Fitting a minibinder to an archaeal ACT domain

A protein surface that mixes greasy and charged side chains poses an awkward chemical problem. A binder has to cover the hydrophobic groups without stranding their polar neighbors, which give up water when a partner arrives. The target here, an amino acid-binding ACT domain protein from Archaea, offered such a surface, with phenylalanines and isoleucines lying among glutamates, arginines and a lysine.

The target sequence: MDECIITQLSIFVNNEPGRLAAVAKTLEDCKVNMKACNLAESTEFGILRAIVDDPDAAAERLTAKGVIVKKTELVGVKISDVPGSLYRPAAALGEAGVNIEYGYAFTGKDVEGLLMRVDDPAKAVDVLKKAGLELIKGSEI

The starting binder, 77 residues long: GARVTAITYEFDPSKPRRNARNLLRAAEEGLEISKRTGRSVLLITEYTDEPGRSSSMNFYEEDLEQVIEYARRELAR

The two are predicted to dock like this:
């Protein structure tokens, strides 16, 4: 069950000029390799959503540098490039009452799919497996 | 029910401490609502120096905790 939970870092970014560059510099100084990201922002601040190597260690290093960071659980489903490959996971989750709050694409060396923040990650994993869908394992990221 | 709760707070660029207090109150209220409902909260910033201008962002529970920490740091300056 937990092998299919993917850890995202949620990194606070304020709205001052150069803010993203400052966060990026801190990531570089902490030796954090960012494999995917998504920036959710308003005009006042944002949340940089990042998939990184060793997220526990990365979060610790970033926190030590004063970065406001949290870990967020995601569920990933492998998808193909054929029509309809997104519909099956979305329908299965919807029928089970699991809300998809946001999602973004992930392309790795040997895995491609959709990473999703859902309201109930454990239930989402169970539902997707029972629907015959292949989940992205944390070890594959 | 199923609606996203919206919380509005005022922002004036010339009043950074007031901005931080307003943000803290809004984020704390949002966190309480988010924990109770299991849903995100929409924070709406209204710019008092520019009538009619606003912005908004949807925040999840962990995001609201981050905003609270940020606002507290701003107030501690």
């Amino acid at each position: 069950m937990d092998e299919c939970i993917i850890t995202q870092l949620s990194i606070f970014v304020n709205n001052e000029p150069g803010r993203l560059a400052a966060v990026a510099k801190t990531l570089e100084d902490c030796k954090v390799n960012m494999k995917a990201c998504n920036l959710a922002e308003s005009t006042e601040f944002g949340i940089l959503r990042a998939i990184v190597d060793d997220p526990d260690a990365a979060a610790e290093r970033l926190t030590a540098k004063g970065v406001i960071v949290k870990k967020t659980e995601l569920v990933g489903v492998k998808i193909s490039d054929v029509p309809g490959s997104l519909y099956r996971p979305a329908a299965a989750l919807g029928e089970a009452g699991v809300n998809i709050e946001y999602g973004y694409a992930f392309t790795g060396k040997d895995v491609e799919g959709l990473l999703m923040r859902v309201d109930d990650p454990a239930k989402a994993v169970d539902v997707l497996k029972k629907a015959g869908l292949e989940l992205i394992k944390g070890s594959e990221i | 029910g199923a609606r996203v709760t919206a919380i509005t707070y005022e922002f004036d660029p010339s009043k950074p401490r007031r901005n931080a207090r307003n943000l803290l109150r809004a984020a704390e209220e949002g966190l309480e609502i988010s924990k109770r409902t299991g849903r995100s909260v929409l924070l709406i910033t209204e710019y008092t120096d520019e009538p009619g201008r606003s912005s908004s962002m949807n925040f999840y529970e962990e995001d609201l905790e981050q905003v609270i920490e940020y606002a507290r740091r701003e107030l501690a300056r």

All structures and outcomes here were computed, and none was checked by experiment. Each variant was compared with the parent, the best design up to that point. Substitutions always refer to the binder, and target residues are marked as such.

The starting binder had no reliable placement on the target, and so no contacts to describe. The first variant combined Y9M in the first strand with V67I, E69K and R73H in the second helix. It ranked lower. It too lacked a credible pose, leaving no structural explanation, and the parent stayed.

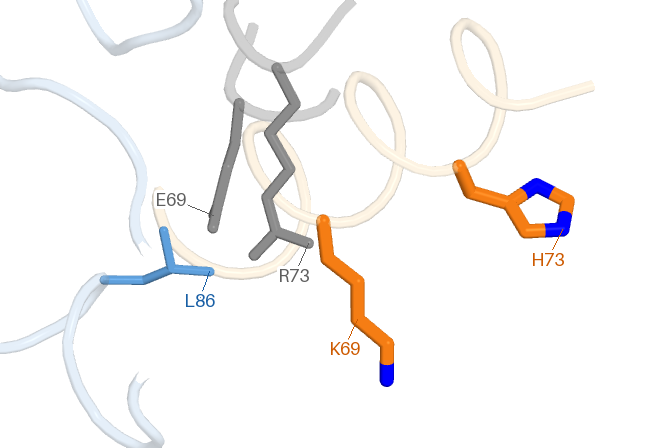
R73H and E69K near target L86, with the old binder overlaid on the new pose; old side chains are gray, new ones orange and target residues blue. The close-ups each come from a single predicted structure, whose polar contacts are dashed; the discussion ignores those that don't recur across predictions.

Next came S54T in the third strand and V67A in the second helix, again with no known contacts to lose. This pair was predicted to be helpful and became the parent. The binder now had a defined pose, although T54 made no lasting contact and A67 only grazed target F12. A smaller side chain may have let the helix settle, but the two effects could not be separated.

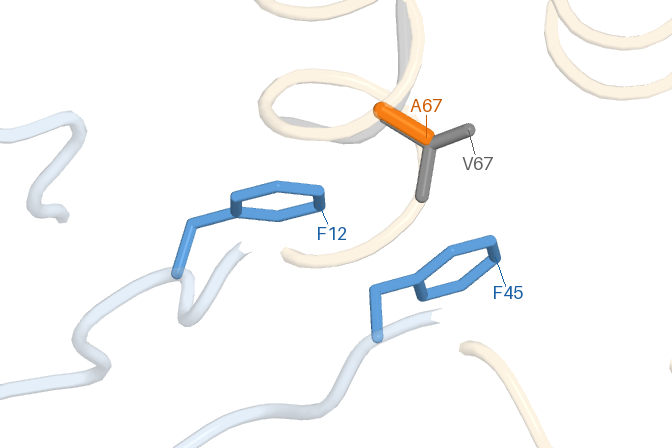
V67A beside target F12 and F45.

F11S, Y47N, M57V and Y60H changed four interface residues together. F11 and Y47 had rested on target E44, with Y47 also hydrogen bonding to it. M57 had covered target A40, E41 and F45, while Y60 lay against target E101, Y102 and R117 and bonded to the E101 backbone. The variant ranked far lower and lost its defined pose. Every replacement was smaller, so the combined loss of covering surface was a likely cause.

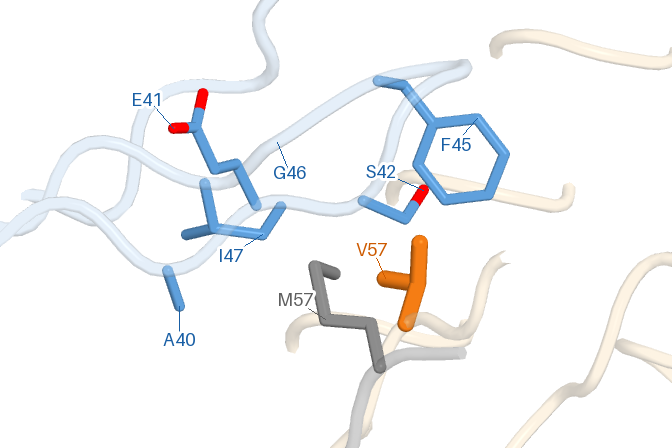
M57V near target A40, E41, S42, F45 and I47, with the variant overlaid on the parent's pose.

Another set comprised F59Y, E61F, D63G and A67I. F59 had leaned on target F45 and D63 on target I47, while E61 and A67 brushed target R117 and F12, respectively. The combination was predicted to be very harmful. No dependable pose remained. Glycine could have loosened the helix, or isoleucine crowded the interface, but neither was tested alone.

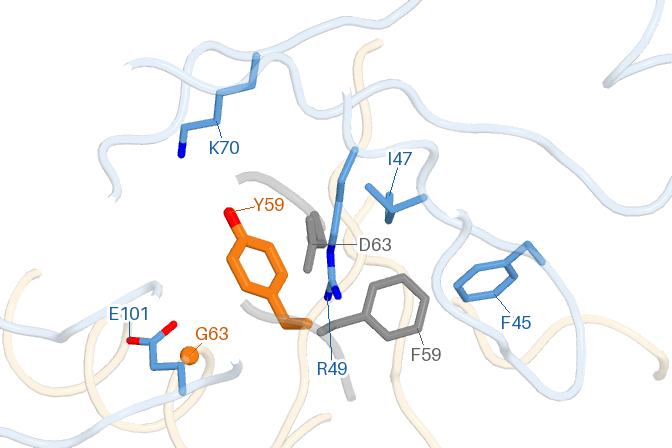
F59Y and D63G with target F45, I47, R49, K70 and E101.

Q66M was a single substitution in the second helix. The glutamine had hydrogen bonded to the backbone of target S10 and I68 and touched target F12, I68 and K70. This variant ranked far higher and took over as parent. Methionine nestled among target S10, I11, F12, I47, I68, V69 and K70, and binder M57 also reached target I47. This largely hydrophobic patch probably suited a nonpolar side chain better than an amide, even one making hydrogen bonds.

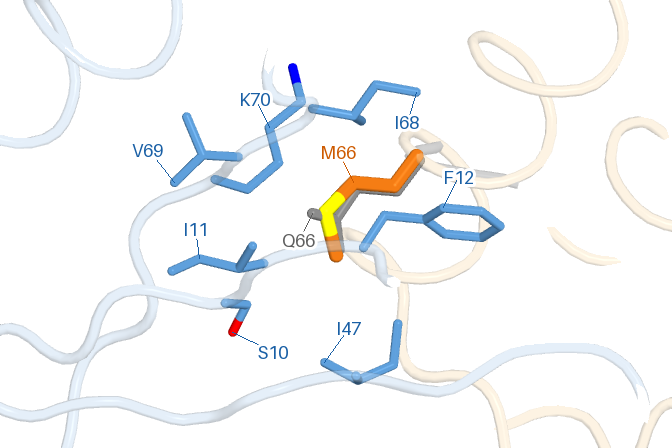
Q66M among target S10, I11, F12, I47, I68, V69 and K70.

F11Y was then paired with N58L. F11 had sat against target E44, and N58 had no persistent partner. Together they were predicted to be very harmful. Y11 touched target T43 and E44, but binder Y47 shifted its hydrogen bond from E44 to T43, and binder S55 lost its bond to the T43 backbone. A disturbed fit along this target loop may have been the cost, though either substitution could have caused it.

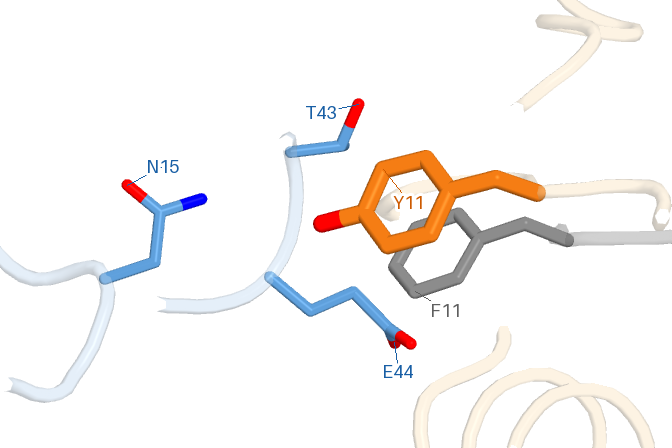
F11Y beside target N15, T43 and E44.

R53Q removed the charge from a loop residue that had only skimmed target T43. It was predicted to be harmless but brought no gain, so the parent was kept. Glutamine made no stable contact, suggesting that the arginine had contributed little.

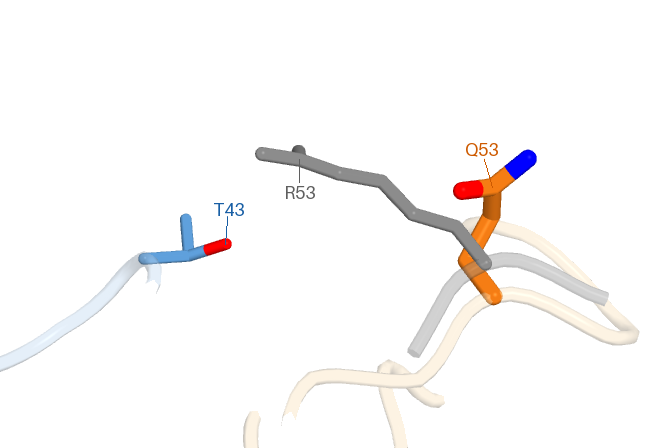
R53Q near target T43.

In the second strand, Y47P replaced a tyrosine that lay against target T43 and E44 and hydrogen bonded to E44. The variant ranked far lower, and the binder could no longer be placed reliably. Proline removed the ring and also the backbone NH used in strand pairing, so it may have damaged both the contact and the sheet behind it.

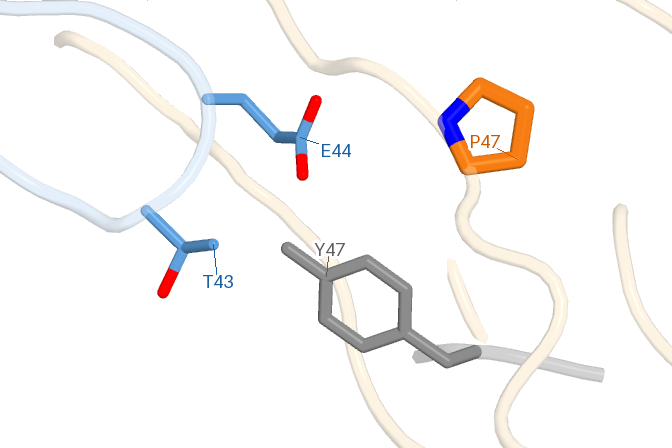
Y47P near target T43 and E44, with the variant overlaid on the parent's pose.

F59V and M66A shortened the residue lying on target F45 and the one filling the patch around target F12 and I68. The result ranked about level with the parent, which was retained. V59 scarcely reached F45, and A66 touched only target F12 and K70. Binder L43 moved onto F45, and binder E69 replaced E65 in a salt bridge with target K70, perhaps compensating. The tolerance of alanine hinted that the Q66M gain owed something to removing the amide as well as to filling space.

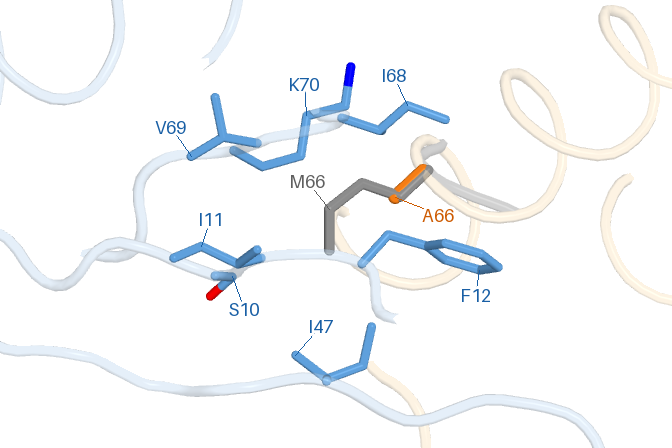
M66A with target S10, I11, F12, I47, I68, V69 and K70.

Y9E, M57E, E65M and E69M redistributed negative charge. Y9 had brushed target F45, and M57 had stretched across target A40, E41, S42, F45 and I47. E65 had formed the salt bridge with target K70, and E69 had touched target I68. This set was predicted to be very harmful. E9 landed near the like charge of target E44, while E57 stayed against the acidic E41 and lost F45 and I47. The new methionines still touched K70 and I68, but the salt bridge was gone. Repulsion and lost hydrophobic cover were both plausible causes.

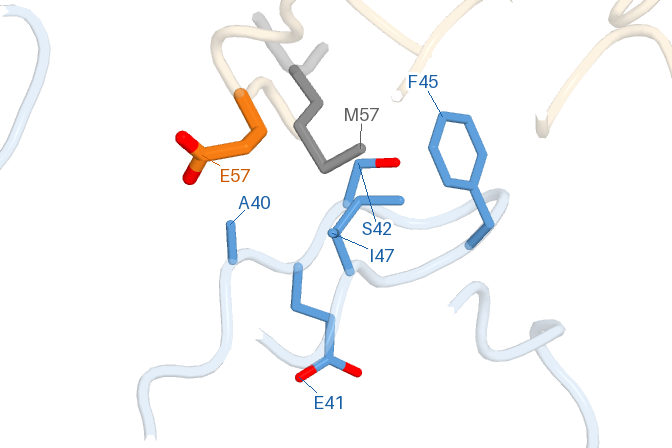
M57E with target A40, E41, S42, F45 and I47.

The following variant carried L23K, S40P, Y47F and S55D. L23 had touched target F45, and S40 had no regular partner. Y47 had lain on target T43 and E44, bonding to E44, and S55 had hydrogen bonded to the side chain and backbone of T43. The variant ranked higher, and all four substitutions were carried forward.

K23 kept the F45 contact and added a salt bridge to target E44. F47 rested on T43, D55 kept the hydrogen bonds while also touching target S42, and P40 grazed target E101. Elsewhere, binder R39 paired with E101 and binder Y70 met target I68, although M57 left target I47. A better fit around the target loop may have helped, but no one substitution could be credited.

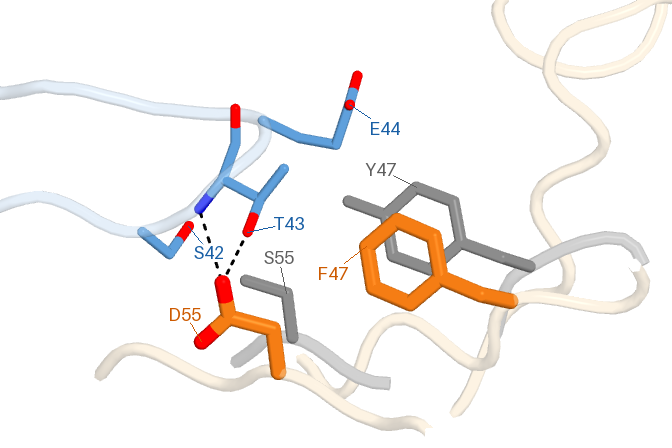
S55D and Y47F beside target S42, T43 and E44.

F11Y returned alone, at the ring lying against target E44. This time it was predicted to be harmless, and the parent stood. Tyrosine kept the contact and added a hydrogen bond to E44, perhaps too exposed to water to pay off. That cast suspicion on N58L in the earlier pair, although the parent had since changed.

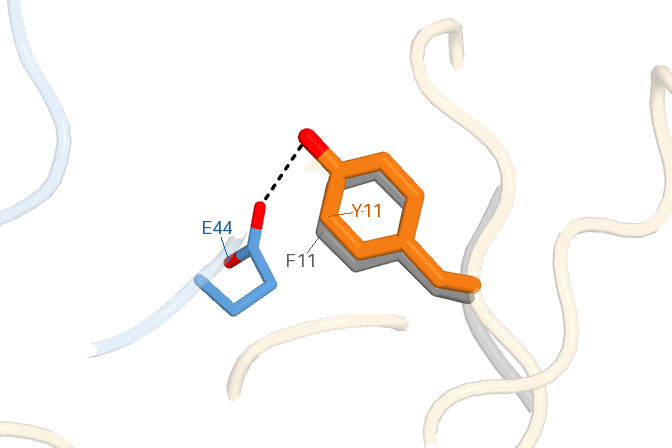
F11Y beside target E44.

Of the residues changed by I7V, S34A, T45S and T48V, only T45 had approached the target, brushing E44. The ranking hardly moved, and none was kept. S45 made the same glancing contact and the others made none that lasted, as might be expected of modest changes outside the main interface.

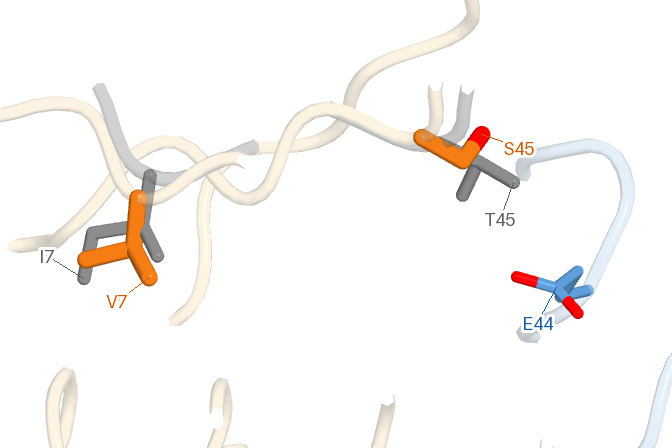
T45S and I7V, with target E44.

D55S, F59A, M66L and A71L followed. D55 had held target S42 and T43, F59 had covered target F45, M66 had filled its hydrophobic patch, and A71 had no consistent contact. The variant ranked far lower. S55 kept the T43 hydrogen bonds but lost S42, A59 fell away from the target, L66 missed target F12 and I47, and L71 found no partner. Binder K23 also left F45, and the R39 salt bridge broke. Since smaller residues at 59 and 66 had been tolerated before, accumulated losses or a poor fit of the leucines seemed likelier than shrinkage alone.

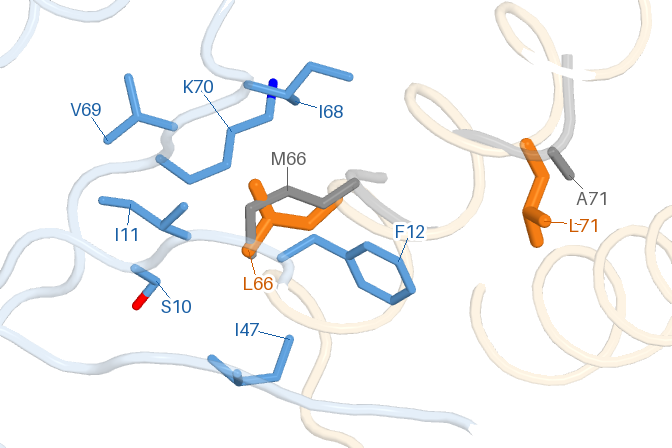
M66L and A71L, with target S10, I11, F12, I47, I68, V69 and K70.

Then came R39E, Y60F, M66F and A67H. R39 had paired with target E101, and Y60 had lain on target E101, Y102 and R117. M66 had occupied its patch, with A67 just reaching target F12 and F45. These changes were predicted to be very harmful, and no trustworthy pose emerged. Two new rings may have crowded the helix face, and E39 may have repelled E101, but the blame could not be divided.

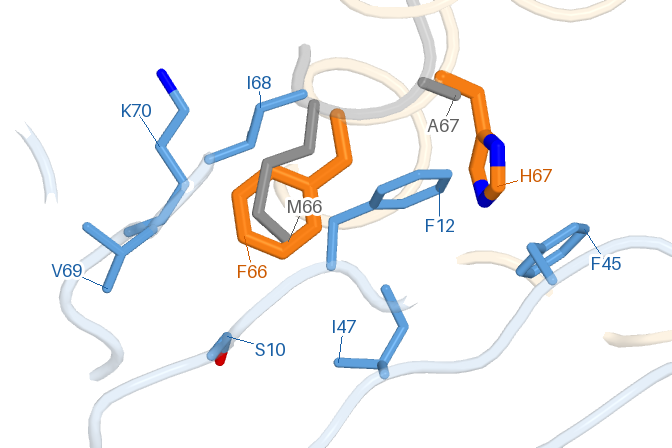
M66F and A67H with target S10, F12, F45, I47, I68, V69 and K70.

R39Q changed only the arginine paired with target E101. It was predicted to be harmless, with no gain to carry forward. Q39 had no lasting contact, while binder A67 settled against target F45. The salt bridge appeared dispensable.

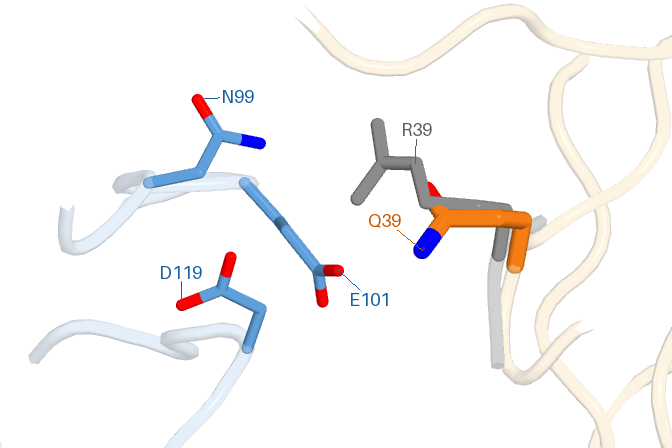
R39Q near target N99, E101 and D119.

F11Y appeared again, with P40V, E69D and Y70F. F11 had touched target E44, P40 had grazed target E101, E69 had rested on target I68, and Y70 had covered target F12, N14 and I68. The variant ranked about the same, so the parent remained. Each replacement kept those contacts. Y11 bonded to E44 and binder Y60 to the E101 backbone, while the R39 salt bridge disappeared. Position 70 apparently did not need its hydroxyl.

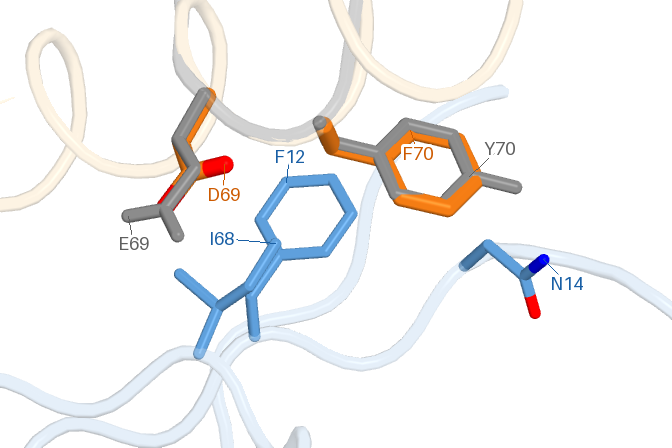
Y70F and E69D beside target F12, N14 and I68.

K23L reversed an earlier substitution, removing the lysine that paired with target E44 and leaned on target F45. The reversal was predicted to be harmless and was not adopted. Leucine kept the F45 contact, though the salt bridge vanished and binder Y70 slipped off target I68. The lysine's charge was therefore unlikely to explain the earlier gain.

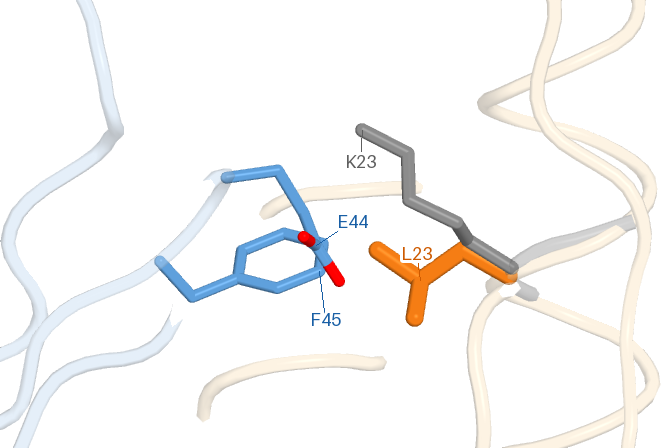
K23L beside target E44 and F45.

The best design overall carried L23K, S40P, Y47F, S54T, S55D, Q66M and V67A. It ranked far higher than the start and had a confidently predicted interface.

Its sequence: GARVTAITYEFDPSKPRRNARNKLRAAEEGLEISKRTGRPVLLITEFTDEPGRTDSMNFYEEDLEMAIEYARRELAR

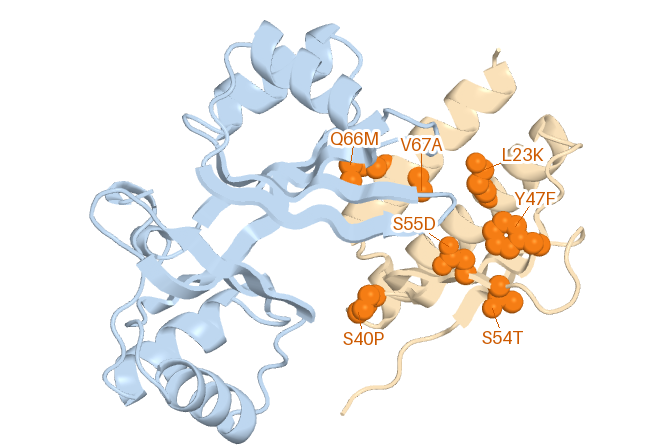
The final complex, with the target pale blue, the binder pale orange and side chains that differ from the start shown as orange spheres.

For this target, the predictions favored above all a nonpolar residue at binder position 66, against target F12, I47 and I68. Methionine gave the only gain traced to a single substitution. Alanine was tolerated alongside F59V, whereas leucine and phenylalanine appeared only in much poorer combinations. Nearby, the favored design had a small residue at 67 and an aromatic ring at 70.

Along target A40 to F45, the predictions favored aromatic rings at binder 11 and 47, a hydrogen-bonding aspartate or serine at 55, methionine at 57, and hydrophobic cover for target F45 from 59 and its neighbors. Binder Y60 and E62 met the charged area around target R117, though neither was tested alone. The salt bridges from binder 23 and 39 were individually optional. The clearest thing to avoid was proline at 47. With less certainty, the predictions also argued against glutamates at 9 and 57 near the target's own acids, bulky residues at 67, and shrinking the side chains at 11, 47, 57 and 60 all at once.